How does an antibody grip a surface where arginine and lysine side chains sit among exposed leucines and small polar groups? Charges need partners or water, while greasy patches favor burial, and one set of loops has to accommodate both. That is the problem posed by this site on the bacterial phosphocarrier protein HPr.

Target sequence: MIEREVEIINETGLHTRPGNQFVKLAKTFPCDIIVRRGETEFSAKSLLKLMKVGVSKGDHITIVCDGEKENEAIDALSNFLANLTE

Starting antibody Fv: VH: QVQLVESGGGVVRPGRSLRLSCAASGFTLGDENMNWVRQAPGKGLEWVAYILERNIAIYYRDSVKGRFTISRDDSKNTLYLQMNSLRTEDTAVYYCARLDWILNPDPIEIEEPPVWGLGTTVTVSS VL: DIVMTQSPLSLSVTPGEPASISCRSSQSLLNDDDLSDLDWYLQKPGHSPQLLIYLASNRFSGVPDRFSGSGSGTEYTLKISRVEAEDVGVYYCMQDTRRPYTFGQGTKLEIK

Predicted complex (target, then binder):
């Protein structure tokens, strides 16, 4: 199990297009992937829960990866978030 | 208008190389997960390779691994498939595709659909 | 890789008659939202594939309502209530739960 905190920097956060892309990237990895924001936790592979939570610019989230390829998953997801431009 | 156009197919002898190109318009190709899918004559669709957005990761089907290289050039908005050591079983129409879509969750509907190119034919024969 | 198995592999249908195509997956296609990551494509002769149905049961924009999709988990069905001449081609199910995305063998639909 590995975890990493990331600040959401893009204007729209993980709404609509960035949210779809984040979830589809998370689904490429076999490990369990959880997003934590404050007291809320949900699967990084659930688009509907991600959209319901409403992850926005300035939020600090923790990505938790546990299982096969967890190091690759956490690097890919954190790099995705760090390089979002929209 | 979103479009994908493949080129670079042809007829070659076994052991030779070809480079396929796929020009994208109407979207930024580097921001998307992109695929090559092939279809041998009279056969079904077969995934070949994909490249994740921003080159995060690249994957190949086993039968082409070590012979084919997927890449892209962001300045030309173009996806490539370099095919080395071609075999007769590589004969197919090759499609470039964005297979992921963008979904609105409430109500559930597609905002941005999957996109397939027109295909380019590769024939490997003696 | 998730294996997708279609049945039948070929159909010959009289115009106006119904058609039914089955697709079975080697693993559940339910995603973390309890939706099925299964799509149906039609490839008309000489064309690239086109999306018909997404998430097992949702018709893509512009697809006639004579097409319907159903199923969940590992078993899925595409139905055409009344086959028309324009429906000729090869139908593929595709899973997008896990990479690589994989296709069924295809079902060729012909007019009798």

All structures and changes in binding described here come from computation, not from measurement. Binder residues carry H: or L: for the heavy or light chain and are numbered sequentially along each, while target residues have no prefix. Each variant is built on the baseline, the best design so far.

## H:R54N

H:Arg54, in the second heavy-chain loop, hydrogen bonds to the backbone of Asn83. With asparagine in its place, the variant is predicted to bind about as well as the baseline. The shorter side chain finds no lasting partner, which suggests that the original bond contributes little. Arginine stays.

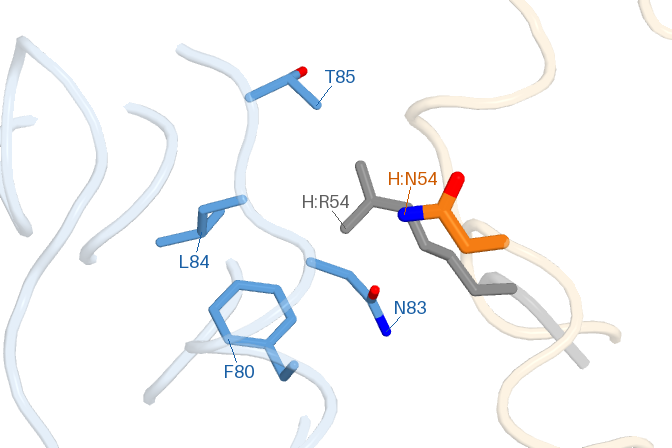
H:R54N near Phe80 and Asn83, with the old side chain in gray, the new one in orange and target residues in blue. These views use one predicted model apiece and draw its polar contacts as dashes; some don't hold up in repeat predictions, and the text doesn't count them.

## L:D32G

This mutation removes the side chain of L:Asp32, in the first light-chain loop, which hydrogen bonds to Ser43 and also rests against Lys45 and Ser46. The resulting binder is expected to hold HPr far less avidly than the baseline. Glycine's backbone bonds to Ser46 and Lys49, and new heavy-chain contacts appear, but these apparently cannot replace an acidic side chain fitted beside a lysine.

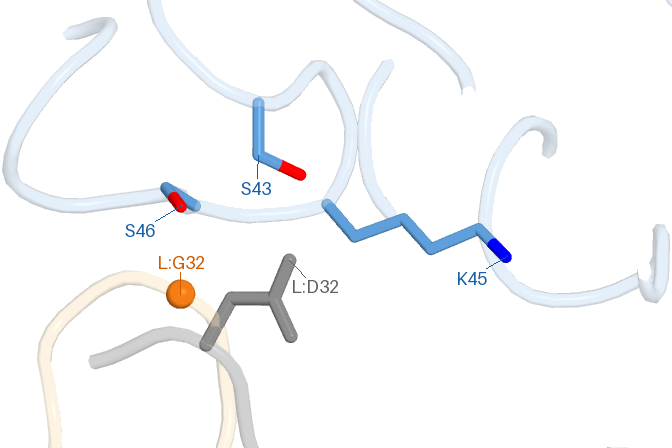
L:D32G beside Ser43, Lys45 and Ser46.

## L:N31E

Next door, L:Asn31 only grazes Lys27, and here it becomes glutamate. The predicted bottom line is much poorer binding. Glutamate does lie against Lys27, and L:Asp96 gains a salt bridge to Lys24, but L:Asp32 loses its packing against Lys45 and Ser46. The added charge may come at the price of unsettling the loop.

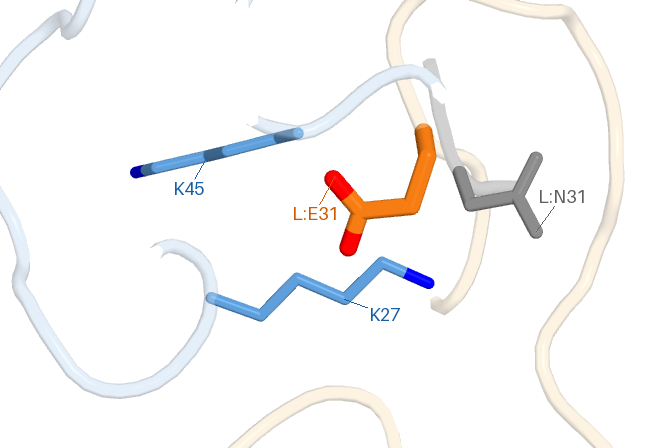
L:N31E with Lys27 and Lys45.

## L:D33N

L:Asp33 hydrogen bonds to Ser46 and to the backbone of Leu47 and Leu48, nestling against Ser46 and Leu48. According to the structural model, changing it to the similarly shaped but neutral asparagine sharply decreases binding. The variant has no reliable pose, so its contacts are unknown. Aspartate probably caps the helix that begins here, where exposed backbone NH groups welcome a negative charge.

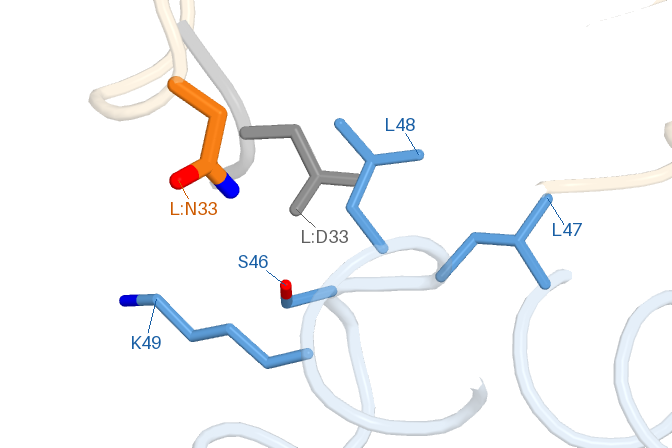
L:D33N laid onto the earlier design's pose, near Ser46, Leu47 and Leu48.

## H:D100S

In the third heavy-chain loop, H:Asp100 lies against Lys24. Evaluated with serine there, the binder is predicted to bind far more weakly than the baseline. Serine makes no consistent contact, and H:Leu103 loses its backbone hydrogen bond to Asn20, although H:Ile56 and L:Arg99 gain contacts. The aspartate may both complement the lysine's charge and hold its own loop in shape.

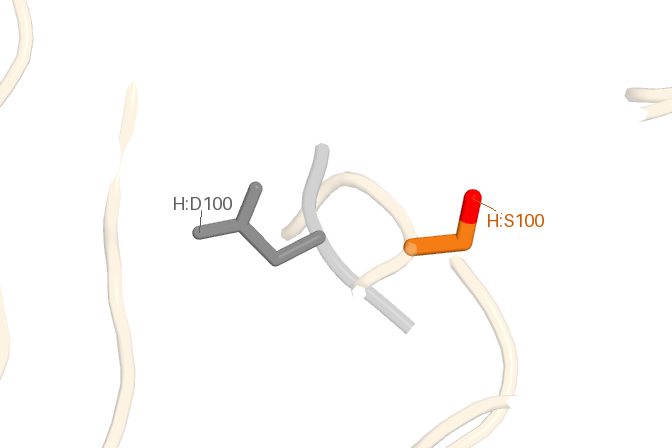
H:D100S, with the old binder laid onto the new pose and no target residue close enough to draw.

## L:D33Q

Glutamine now replaces L:Asp33, the partner of Ser46 and of the Leu47 and Leu48 backbone. Computed binding strength is far lower than for the baseline, and again no trustworthy pose emerges. Neutral amides of two lengths both fall short, which fits a need for aspartate's charge. The starting design remains the baseline.

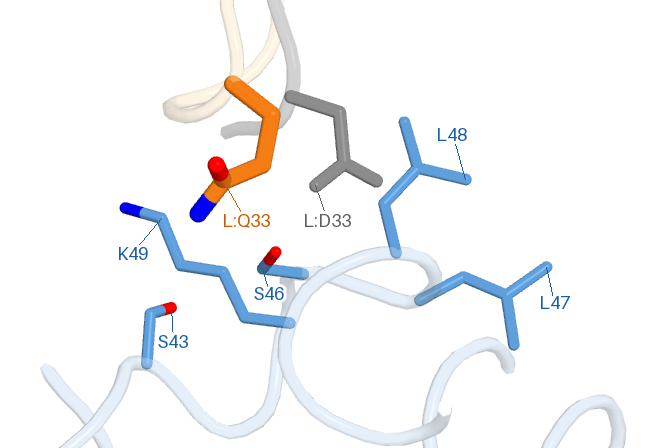
L:D33Q laid onto the earlier design's pose, with Ser43, Ser46, Leu47, Leu48 and Lys49.

## L:R99M

L:Arg99, in the third light-chain loop, leans on Thr28. The methionine variant is predicted to show stronger binding than the baseline. Methionine itself only brushes Thr28, but H:Asn33 now hydrogen bonds to Gln21, H:Tyr59 does so to Thr28, and H:Leu52 meets Leu25. Removing a positive charge near a lysine-bearing helix may let the heavy chain settle more closely. This variant becomes the baseline.

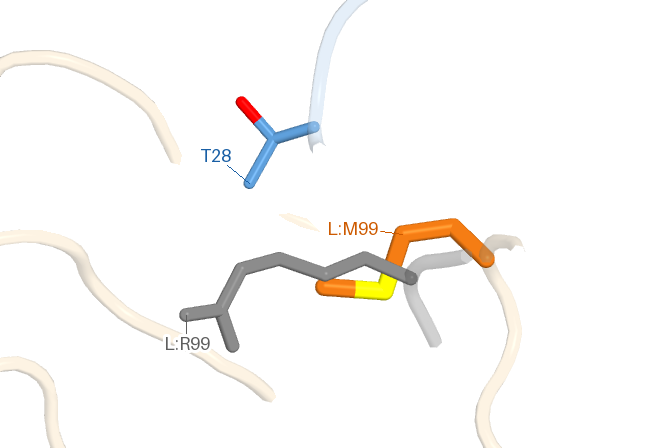
L:R99M next to Thr28.

## H:P105M

H:Pro105 sits against the hydrophobic pair Leu48 and Met51. With methionine here, the binder is expected to bind about as avidly as the baseline. The new side chain keeps both contacts and adds Leu47, but the extra burial may be offset by the loss of proline's rigidity. Proline is retained.

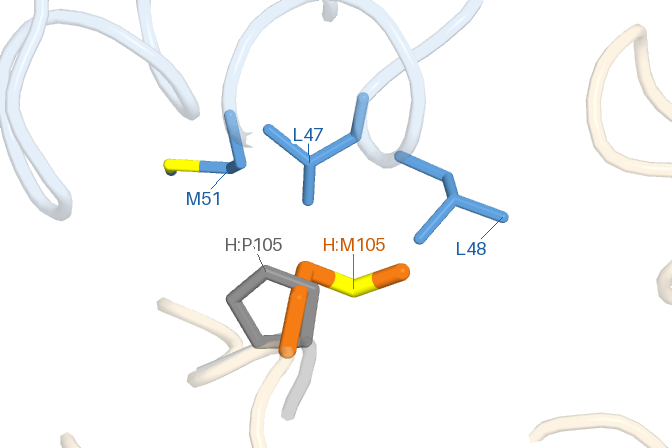
H:P105M with Leu47, Leu48 and Met51.

## H:W101Y and H:E111D

Two mutations arrive together in the third heavy-chain loop. H:Trp101, lightly touching Asn20 and Lys24, becomes tyrosine, and H:Glu111, skimming Thr16, becomes aspartate. The prediction for the pair is improved binding.

H:Tyr101 hydrogen bonds to Lys24 through its backbone, H:Asp111 still only skims Thr16, and H:Ile108 takes over from H:Pro105 against Leu48. The smaller side chains may help the loop seat itself, though neither can be credited alone. Both enter the baseline.

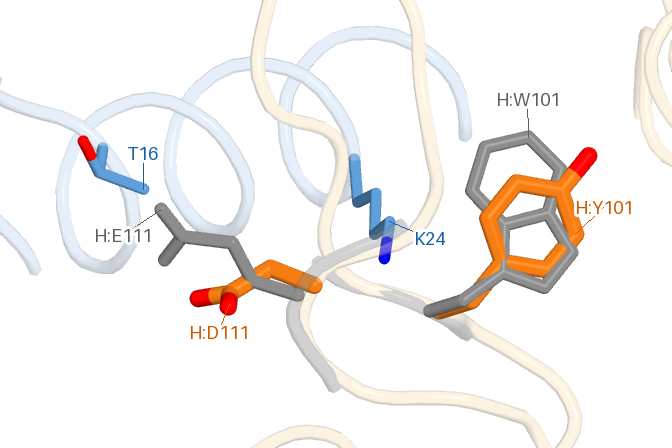
H:W101Y and H:E111D with Thr16 and Lys24.

## H:I102G

H:Ile102 lies across Arg17 and Asn20. In the model, cutting it back to glycine greatly decreases binding. Only a faint contact with Asn20 survives, and H:Arg98 ends up near the like-charged Arg17, while L:Asp96 gains a salt bridge to Lys24. Lost packing and a floppier loop are plausible causes, since even polar residues offer carbon surfaces for isoleucine to cover.

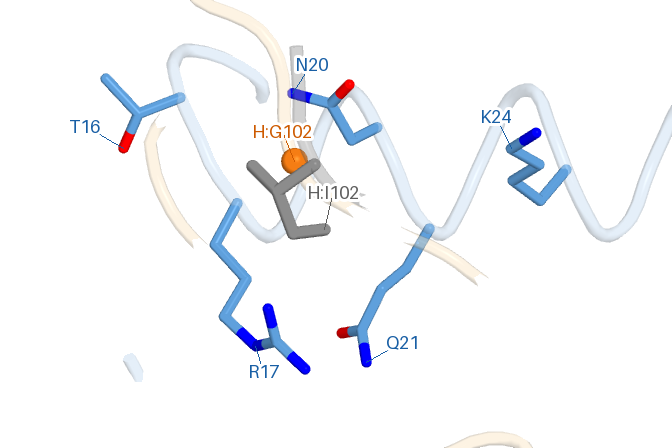
H:I102G among Thr16, Arg17, Asn20, Gln21 and Lys24.

## H:E112W

H:Glu112 forms a salt bridge with Arg17, and this variant substitutes a bulky, neutral tryptophan. Predicted binding strength seems roughly level with the baseline. The ring makes only glancing contact with Arg17, so the bridge looks dispensable, perhaps because H:Glu32 also pairs with that arginine. The baseline keeps glutamate.

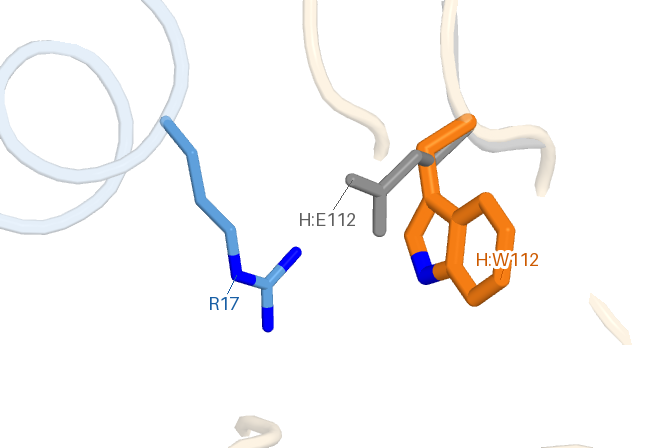
H:E112W beside Arg17.

## L:L35V

L:Leu35 just reaches Leu48. Shortening it to valine is expected to leave binding on par with the baseline. Valine has no persistent contact with HPr, and so marginal a touch probably offers little to lose. The mutation is not carried forward.

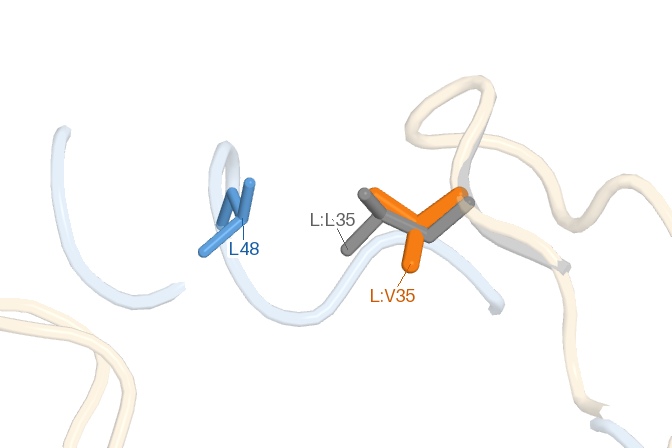
L:L35V near Leu48.

## H:D111L and L:D33L

Leucine replaces both H:Asp111, which grazes Thr16, and L:Asp33, which bonds to Ser46 and the start of the following helix. This binder is expected to bind far less avidly than the baseline.

H:Leu111 still grazes Thr16, but L:Leu33 keeps only a slight touch on Ser46, and L:Asp32 loses its packing against Ser43 and Lys45. The light-chain mutation is the likelier cause, since leucine's side chain cannot accept hydrogen bonds, but this variant does not separate the two.

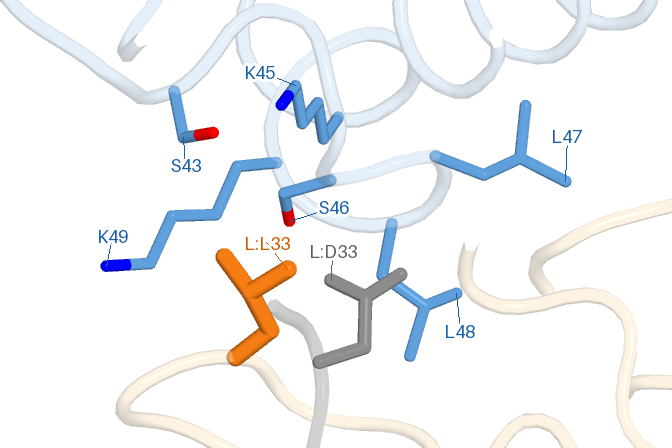
L:D33L with Ser43, Lys45, Ser46, Leu47 and Leu48.

## H:Y101H

H:Tyr101, whose backbone hydrogen bonds to Lys24, becomes histidine. The computed bottom line is that binding is essentially unaffected. Histidine makes the same bond, as is reasonable for an interaction that runs through the main chain, and either ring appears to fit. Tyrosine stays.

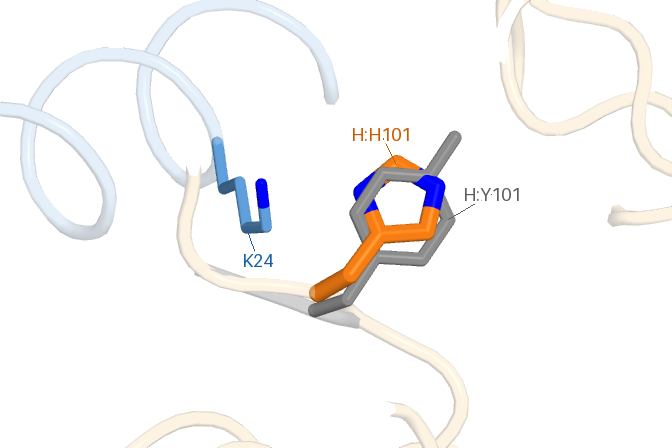
H:Y101H next to Lys24.

## H:I102H and L:D33Q

Histidine replaces H:Ile102, which covers Arg17 and Asn20, while glutamine replaces L:Asp33 at Ser46, Leu47 and Leu48. According to the model, the combination decreases binding substantially.

H:His102 keeps both contacts and adds Gln21. L:Gln33 lies against Lys49 without aspartate's hydrogen bonds, and L:Asp32 slips off Lys45 and Ser46, although L:Leu35 and L:Asp96 gain contacts. L:D33Q is costly alone and could explain the drop, leaving histidine's own effect unknown.

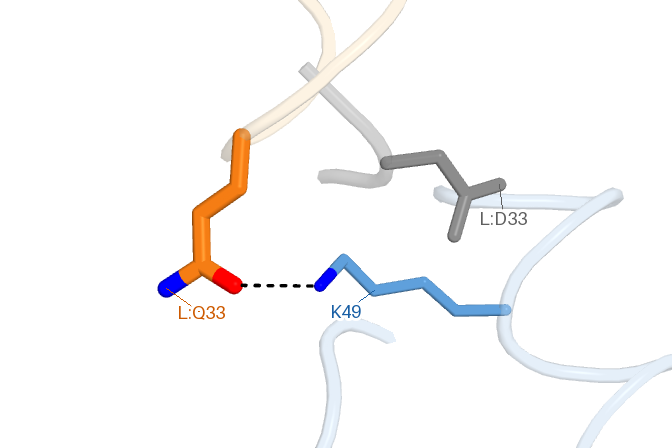
L:D33Q near Lys49, with the old binder laid onto the new pose.

## H:L52F

H:Leu52, in the second heavy-chain loop, touches Leu25 and Thr28. Evaluated with phenylalanine there, the binder is predicted to bind more strongly than the baseline.

The ring spreads across Gln21, Lys24, Leu25 and Phe80. H:Tyr59 gains a hydrogen bond to the Thr28 backbone, while the backbone of H:Asp31 loses one to Gln21. A flat, hydrophobic ring probably fills this space between helices better than leucine does. The baseline takes on the mutation.

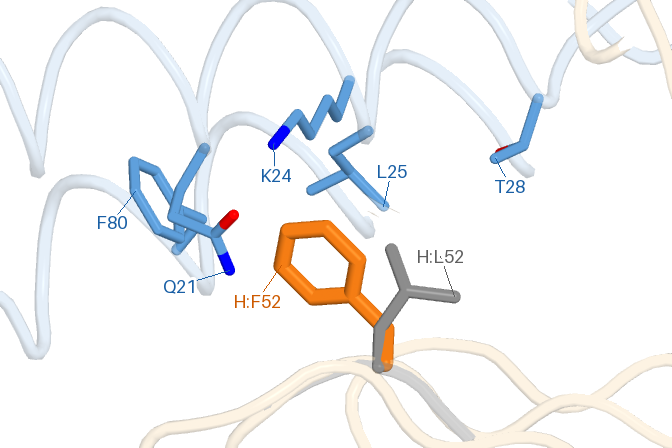
H:L52F with Gln21, Lys24, Leu25, Thr28 and Phe80.

## H:F52W

H:Phe52, resting on Gln21, Lys24, Leu25 and Phe80, now grows to tryptophan. Modelled binding strength is far lower than for the baseline. Tryptophan retains only Lys24 and Leu25. Although H:Glu53 gains packing on Gln21, H:Ile56 loses Leu25 and Ala76, and H:Tyr59 loses its bond to the Thr28 backbone. The double ring seems too large and may pry its neighbors away, so phenylalanine stays.

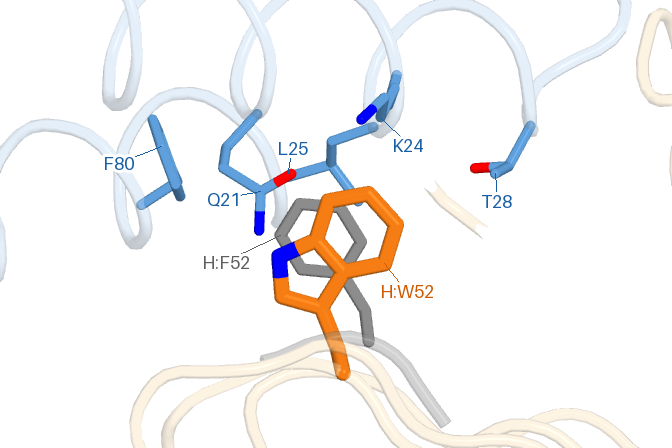
H:F52W with Gln21, Lys24, Leu25, Thr28 and Phe80.

## What HPr asks of a binder

The best design overall carries L:R99M, H:W101Y, H:E111D and H:L52F. It is predicted to bind far more strongly than the start, and its interface is modelled with confidence.

Final sequence: VH: QVQLVESGGGVVRPGRSLRLSCAASGFTLGDENMNWVRQAPGKGLEWVAYIFERNIAIYYRDSVKGRFTISRDDSKNTLYLQMNSLRTEDTAVYYCARLDYILNPDPIEIDEPPVWGLGTTVTVSS VL: DIVMTQSPLSLSVTPGEPASISCRSSQSLLNDDDLSDLDWYLQKPGHSPQLLIYLASNRFSGVPDRFSGSGSGTEYTLKISRVEAEDVGVYYCMQDTRMPYTFGQGTKLEIK

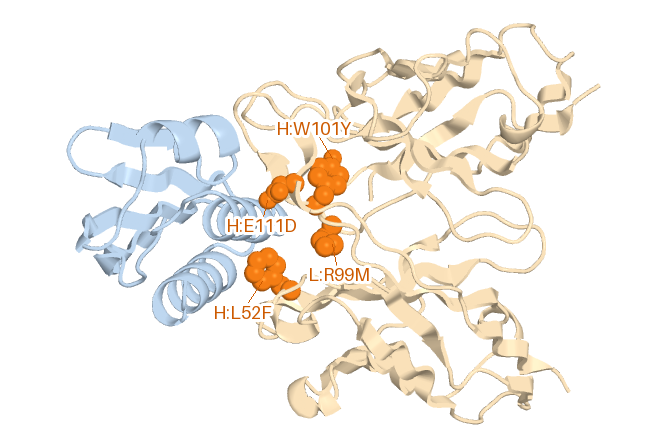
The whole final complex, with HPr in pale blue, the binder in pale orange and side chains that differ from the start as orange spheres.

The predictions favor aspartate at three places: L:Asp33 at the start of the helix after Ser46, L:Asp32 against Ser43 and Lys45, and H:Asp100 beside Lys24. Placement appears to matter more than total charge, since glutamate in place of L:Asn31 is costly and the H:Glu112 salt bridge can go with little effect.

They also favor hydrophobic side chains of fitting size: H:Ile102 over Arg17 and Asn20, and H:Phe52, ahead of both leucine and tryptophan, against Leu25 and Phe80. Near Thr28, neutral L:Met99 is preferred to arginine. H:Tyr101 and H:Asp111 are favored as a pair, with histidine about as good as the tyrosine, while H:Arg54, H:Pro105 and L:Leu35 each tolerate the replacement tried.

On these predictions, avoid neutralizing the three anchoring aspartates, trimming well-packed side chains to glycine, or overfilling the space beside Leu25. A new contact is unlikely to pay if it dislodges a neighbor that already fits.